# Reshaping a nanobody against a YdhG-like protein

The nanobody covered a surface near the N-terminus of its target, a YdhG-like domain-containing protein from Bacillota. This patch ran from an extended loop across a short helix to the start of the next helix, mixing charged side chains with nonpolar ones.

Target sequence: MKEKITYSSIDEYIAACTPEVQDVLQTLRKVIQESAPDAKEKISYQMPTFELHGNLVHFAAFKKHIGFYPAPSGIEAFQEEVKEYHKSKGTLQFPLDKPLPYDLISRIVKYRVASNIEKAEAKSKKKS

Starting nanobody: QVQLVESGGGMVQPGGSLRLSCAASGFTFSDYNMSWVRRAPGKGPEWVSTITAGRNRPSYADSVKGRFTISRDNAKNTLYLQMNSLKPEDTALYYCARIILDEEGPYYDHWGQGTQVTVSS

Computed backbone of the complex, before any changes:
């Protein structure tokens, strides 16, 4: 009987990919880590996930592209710059046959960090 | 019919070594990425190591880096795990698992029955 087992870590997910995709994903992971140094890694929605006061960003590997999910607000804030990558609701698609736009990704992640921190601080002020 | 059969487990003292084998049949072994996954008593599955089909690139969980070495012999359809400097926390049932890469991403689709490794003084 066949059972589909979910990943427990980003390391496990990346290790299961081809060597070429592993290299792309490790670079993407490093960019996110550097843009969100306080974020924690986890698996959510069966995808590599970074969290900081809630979900921050997700990514996944597909045959011909990397899927990147910075939440709808992250897409809306960068709408003109991500237009070519925005192929479905809430998701950006980065073709694997081209370099990923790491500077844009970093700016989106930093925006998401600031947004999550602001929401968390607003919640704390209401309690005090 | 895909079959994965693990062997080489046993009882060993801390600091000891064991070599696990996984005999594969029913598929083209050299086309598939392969993993070792372990399950300690009372715990869920824990990834140990993966080796890719292409270029035989190994990856390891932090808890075993520097102590364990994954390898494969495609001519013999066999996956290996060399375990050195064993610790009591390495005690677990060790499974060989086949990875499928498809349009939904990677996942495990077949497992063996496992081979028991026990590390105690």

Every structure and effect described here was computed, and none was confirmed by experiment. Residues are numbered sequentially along each chain, without an antibody numbering scheme. All replacements were in the nanobody, whose binding loops are CDR1, CDR2 and CDR3, and each variant was made from the best design so far.

## 1. R55Y, P106F and Y108R

In CDR2, R55 lay against target P19 and formed a salt bridge with target E20. In CDR3, P106 touched target Y7, Y13 and A16, with a backbone hydrogen bond to Y7, while Y108 rested on target I5 and hydrogen-bonded to target E12.

The thing to know about these replacements is that they greatly weakened the predicted interaction. The variant could not be placed reliably on the target and was dropped. With three contacting residues changed together, none could be blamed individually.

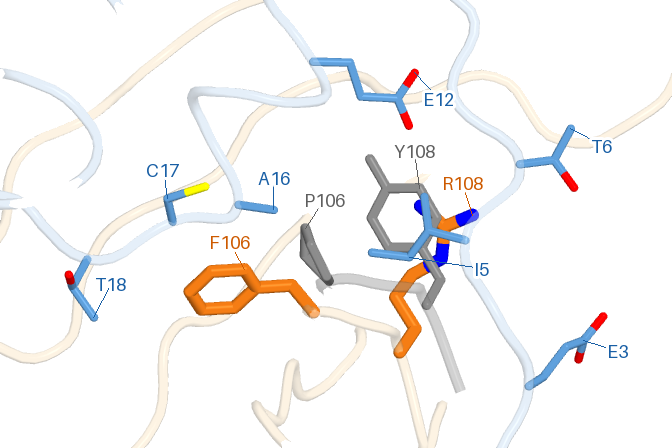
P106F and Y108R are shown with old side chains in gray, new ones in orange and target residues, including I5, E12 and A16, in blue. The close-ups each come from a single predicted structure, whose polar contacts are dashed; some don't hold up in repeat predictions, and the text doesn't count them.

## 2. T52N, P58T and E103D

In CDR2, T52 leaned on target P19 and P58 had no consistent partner. E103 in CDR3 only grazed target F62.

Set against the starting design, this variant had far inferior predicted binding and was discarded. No dependable binding arrangement emerged. Disturbed packing at target P19 was one possible cause, as was losing a proline that restrained the backbone.

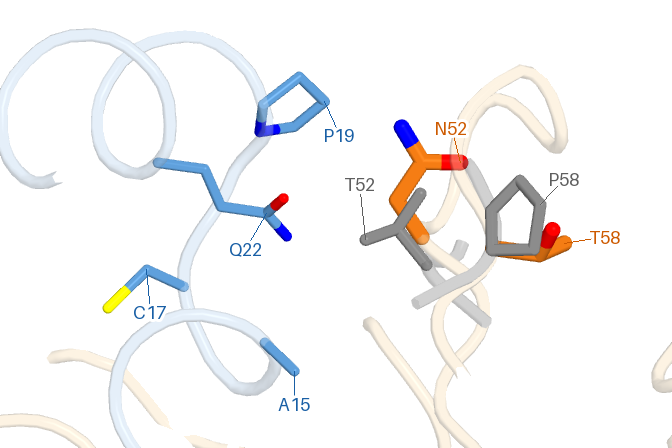
T52N and P58T are shown with target A15, C17, P19 and Q22.

## 3. D109E

D109 in CDR3 made only glancing contact with target K2 and E3.

The computed comparison with the starting design came out negative for binding, so D109 stayed. Glutamate keeps the charge and adds just one methylene group, yet the nanobody's placement became uncertain. The sparse contacts did not explain why.

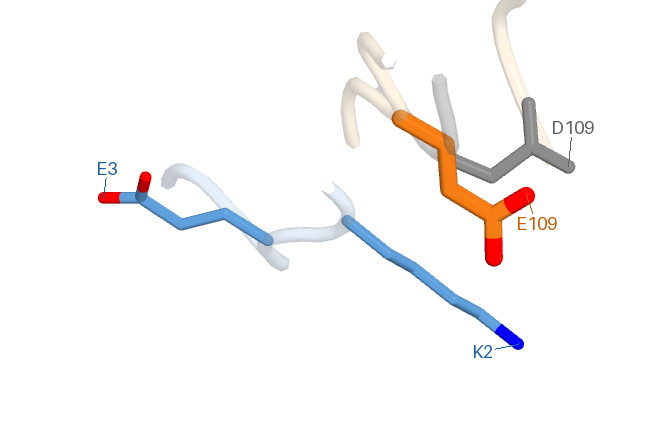
D109E is shown beside target K2 and E3.

## 4. A53R, I100V and P106L

Neither A53 in CDR2 nor I100 in CDR3 touched the target consistently. P106 sat against target Y7, Y13 and A16, its backbone bonded to Y7.

This complex was predicted to bind more tightly than the starting one, and all three replacements were carried forward. L106 lost the backbone bond but extended its packing to target C17. R53 brushed target T18, and V100 still had no regular partner. Elsewhere, L101 met target A61 and F62, and D102 formed a backbone-to-backbone hydrogen bond with target K63, while nanobody R55 and S59 loosened their contacts. CDR3 may have settled onto a wider surface, though no single replacement could take the credit.

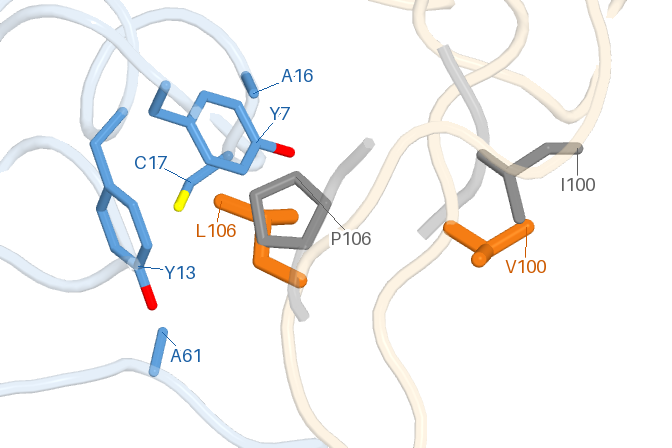
P106L and I100V are shown with target Y7, Y13, A16, C17 and A61.

## 5. N56M, S59T and Y108D

In CDR2, N56 skimmed target P19 and S59 skimmed target A15. Y108 now lay on target I5 and Y7 and hydrogen-bonded to target E12.

The main point about this trio is that it sharply weakened the modelled interaction. It gave no trustworthy complex and was rejected. Y108D was the likeliest cause, since it removed an aromatic ring and would put a negative charge near target E12, but it was not tested alone.

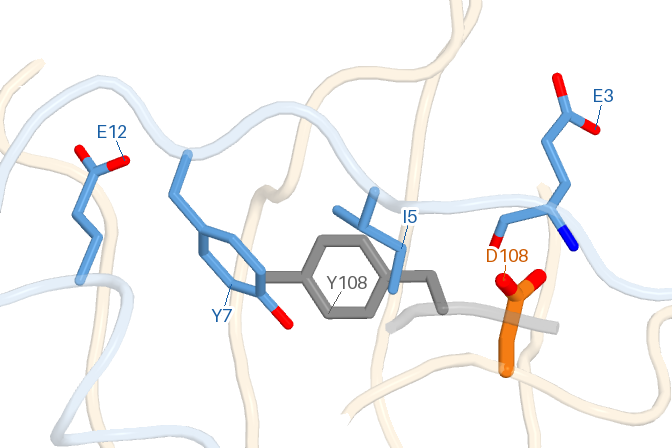
Y108D is shown with target E3, I5, Y7 and E12.

## 6. L101Y and E103D

L101 in CDR3 nestled against target A61, F62 and K63, while nearby E103 scarcely reached the last two.

Compared with the best design so far, the variant was far inferior in computed binding, and neither replacement was kept. Its position on the target was unresolved. Tyrosine may have been too bulky for the leucine's place, but E103D had also appeared in variant 2 and remained a suspect.

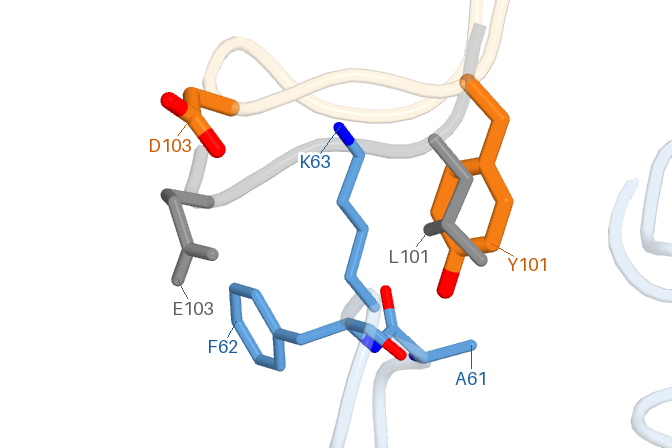
L101Y and E103D are shown with target A61, F62 and K63.

## 7. R53G

R53 in CDR2 touched target T18 only lightly.

Computed against the best design so far, the outcome was negative for binding, so arginine remained. G53 had no lasting contact, and although R55 regained target P19, the backbone bond between D102 and target K63 disappeared. Glycine's flexibility may have shifted how the loops sat.

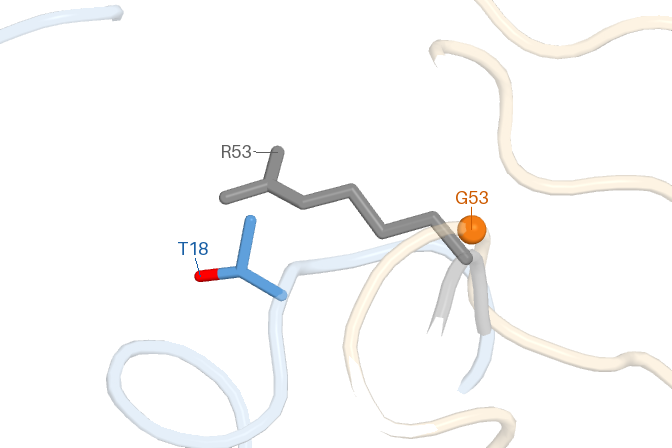
R53G is shown beside target T18.

## 8. R57I and E104M

R57 in CDR2 lay across target P19 and formed a salt bridge with target D23. E104 in CDR3 just reached target F62.

The resulting complex was expected to bind less tightly than the best design so far and was set aside. I57 kept the packing on target P19 but could not pair with the aspartate, while M104 remained marginal. The missing salt bridge was the simplest explanation.

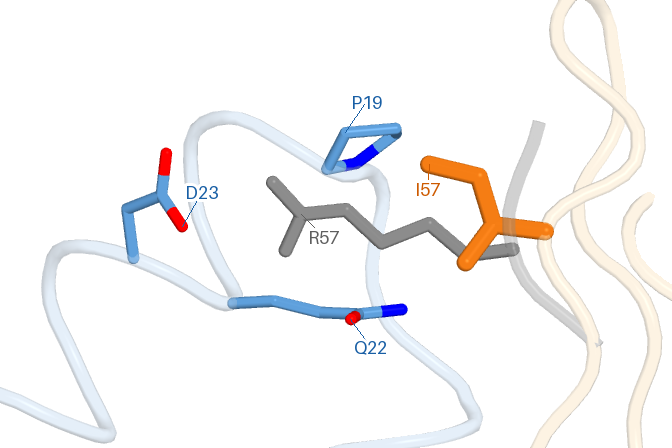
R57I is shown with target P19, Q22 and D23.

## 9. I99L

I99, near the start of CDR3, pressed against target A16 in the short helix.

What matters about I99L is that it severely weakened the predicted interaction, so it was not kept. L99 still touched target A16, and E104 even gained a salt bridge with target K2, so the contacts did not account for the loss. Isoleucine branches closer to the backbone than leucine, which may have helped shape the loop.

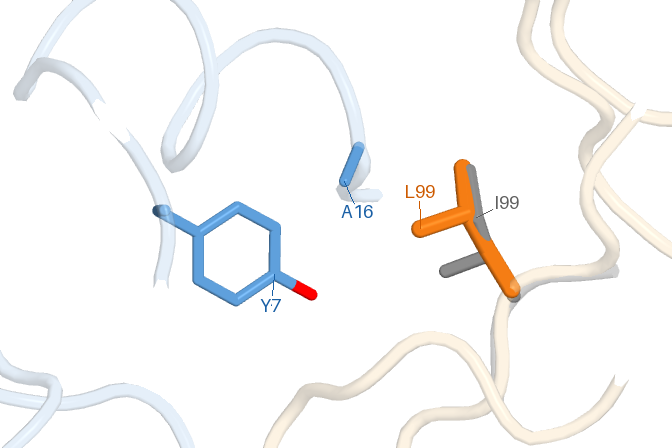
I99L is shown with target Y7 and A16.

## 10. T52N

T52 in CDR2, resting on target P19, was this time replaced alone.

Measured by prediction against the best design so far, the variant's binding was inferior, and threonine stayed. N52 made only faint contacts with target A15, C17, P19 and Q22, and framework W47 lost its packing on target D11. Threonine's methyl group probably suited the proline ring better than a polar amide did. This may also explain part of the loss in variant 2.

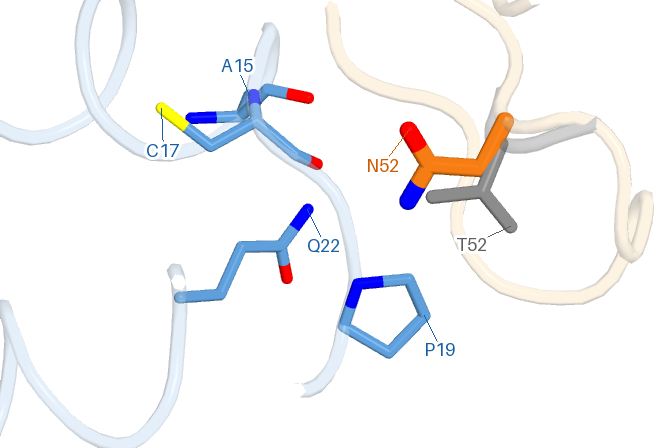
T52N is shown among target A15, C17, P19 and Q22.

## 11. R57Y and D102F

R57 touched target P19 and paired with target D23, while D102 in CDR3 shared a backbone hydrogen bond with target K63.

The calculation came out negative for binding relative to the best design so far, and the pair was dropped. Y57 kept only the proline contact, and F102 had no stable partner. Framework V37 and Y95 gained target I5, and R39 paired with target E3, but N33 and L106 lost contacts with target C17, and L101 with target A61. As in variant 8, losing the salt bridge to target D23 plausibly contributed, although neither variant isolated it.

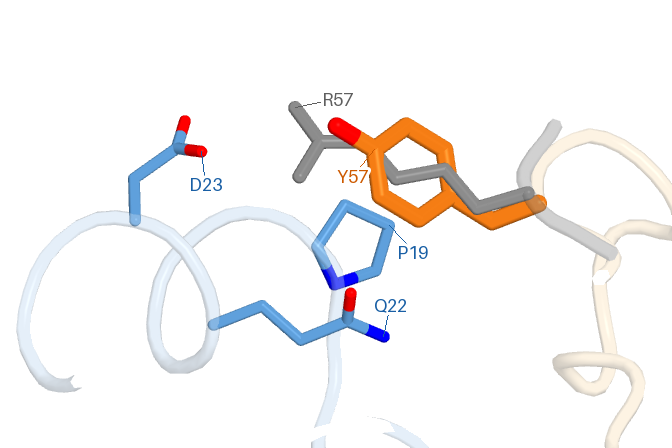
R57Y is shown with target P19, Q22 and D23.

## 12. Y32H and Y107R

Y32 in CDR1 had no regular contact with the target. Y107 in CDR3 leaned on target K4 and hydrogen-bonded through its backbone to target Y7.

This complex was modelled as binding more tightly than the best design so far, and both replacements were adopted. H32 remained uninvolved, while R107 kept the backbone bond but left target K4. Framework V37 gained target I5, R39 formed a salt bridge with target E3, and Y108 reached target T6. Meanwhile, L101 lost target A61, L106 lost target C17, and D102 lost its bond to target K63. The nanobody seemingly shifted toward the target's N-terminal loop, and either replacement could have been responsible.

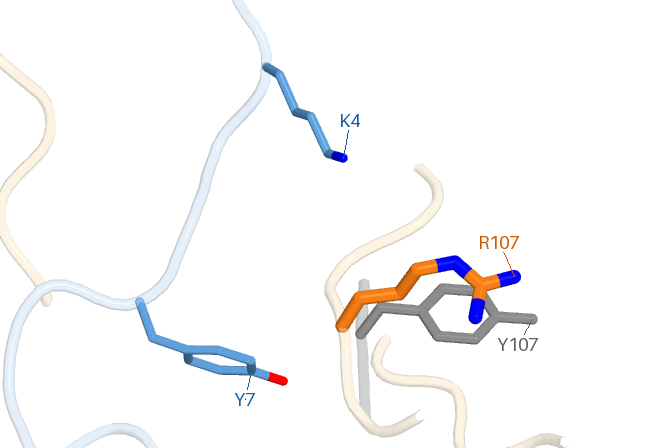
Y107R is shown with target K4 and Y7.

## 13. L106Y and R107E

In CDR3, L106 touched target Y7, Y13 and A16, and the backbone of R107 bonded to target Y7.

The thing to note about this pair is that it left the predicted interaction about the same, so it was not adopted. Y106 made a backbone bond to target Y7 and lay against target A16, C17, T18 and A61, while E107 preserved its own backbone bond. A flat result could mean two neutral changes or two that cancelled.

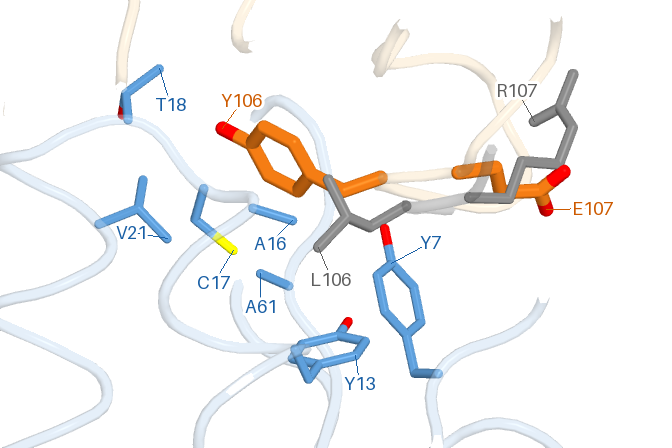
L106Y and R107E are shown with target Y7, A16, C17, T18 and A61.

## 14. L106Y

L106, still against target Y7, Y13 and A16, was replaced with R107 left in place.

Set beside the best design so far, this variant had superior predicted binding and took its place. Y106 hydrogen-bonded through its backbone to target Y7 and rested on target C17, T18 and A61, although L101 lost target F62. The added bond and the ring's reach probably helped. The contrast with variant 13 suggested that R107E had offset this gain, for reasons the contacts did not reveal.

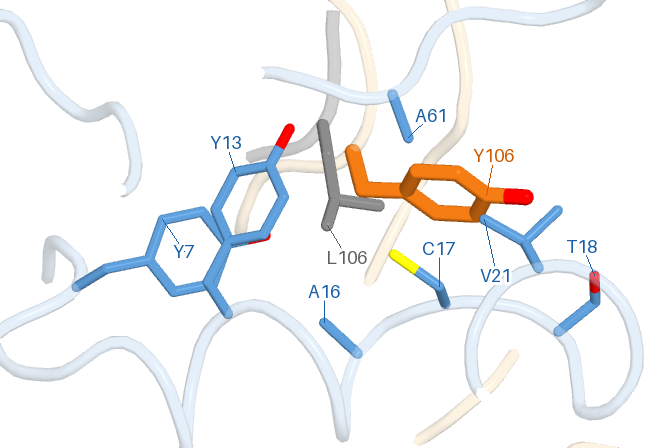
L106Y is shown with target Y7, Y13, A16, C17, T18 and A61.

## 15. N33Y and Y106I

N33 in CDR1 hydrogen-bonded to the backbone of target A16 and C17. Y106 bonded to target Y7 and touched target C17, T18 and A61.

The computed outcome was strongly negative for binding, and the best design so far stood. No reliable placement was found. Tyrosine probably could not reproduce the small asparagine's bonds, and isoleucine lacks the ring's reach, but the two effects could not be separated.

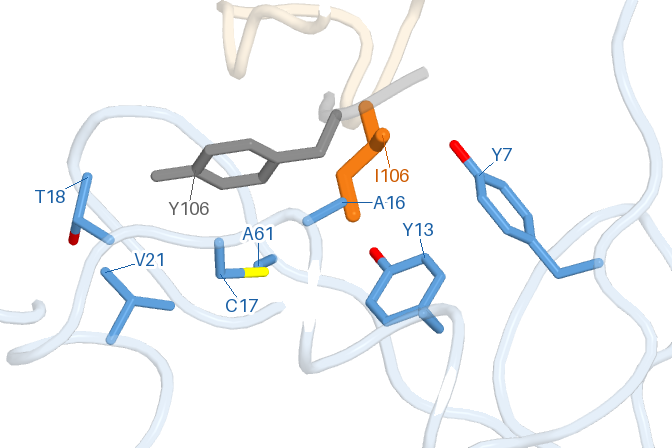
Y106I is shown with target Y7, C17, T18 and A61.

## The final design and what the target favored

The best design overall was variant 14, which differed from the start by Y32H, A53R, I100V, P106Y and Y107R. Its predicted binding was far better than the starting design's, and its interface was modelled with confidence.

Final nanobody: QVQLVESGGGMVQPGGSLRLSCAASGFTFSDHNMSWVRRAPGKGPEWVSTITRGRNRPSYADSVKGRFTISRDNAKNTLYLQMNSLKPEDTALYYCARIVLDEEGYRYDHWGQGTQVTVSS

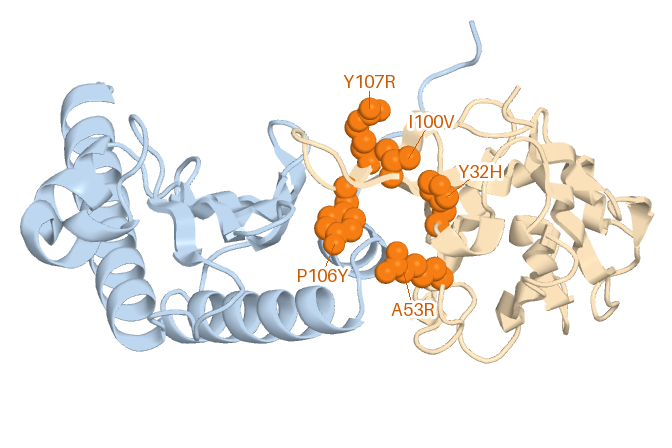
The whole final complex is shown with the target in pale blue, the nanobody in pale orange and the side chains that differ from the start as orange spheres.

The predictions favored a binder that held the target's N-terminal loop with both CDR3 and framework. Nanobody positions 106 and 107 bonded through their backbones to target Y7, with tyrosine preferred over leucine at 106 and arginine over glutamate at 107. Y108 supplied a ring for target I5 through Y7 and a hydrogen bond for target E12. Nonpolar and aromatic framework residues V37, Y95 and W111 gathered around target I5, while positive R39 paired with target E3.

Along the helices, nanobody W47 and T50 covered target A15. The predictions favored branched I99 on target A16 and compact T52 on target P19. Less directly, they supported a small hydrogen-bonding residue at nanobody position 33, leucine at 101 against target K63, and a long positive side chain at 57 facing target D23.

They argued against glycine at nanobody position 53 and, more tentatively, acidic residues at 107 or 108. Even conservative replacements called for caution, since I99L and D109E each reduced predicted binding on their own.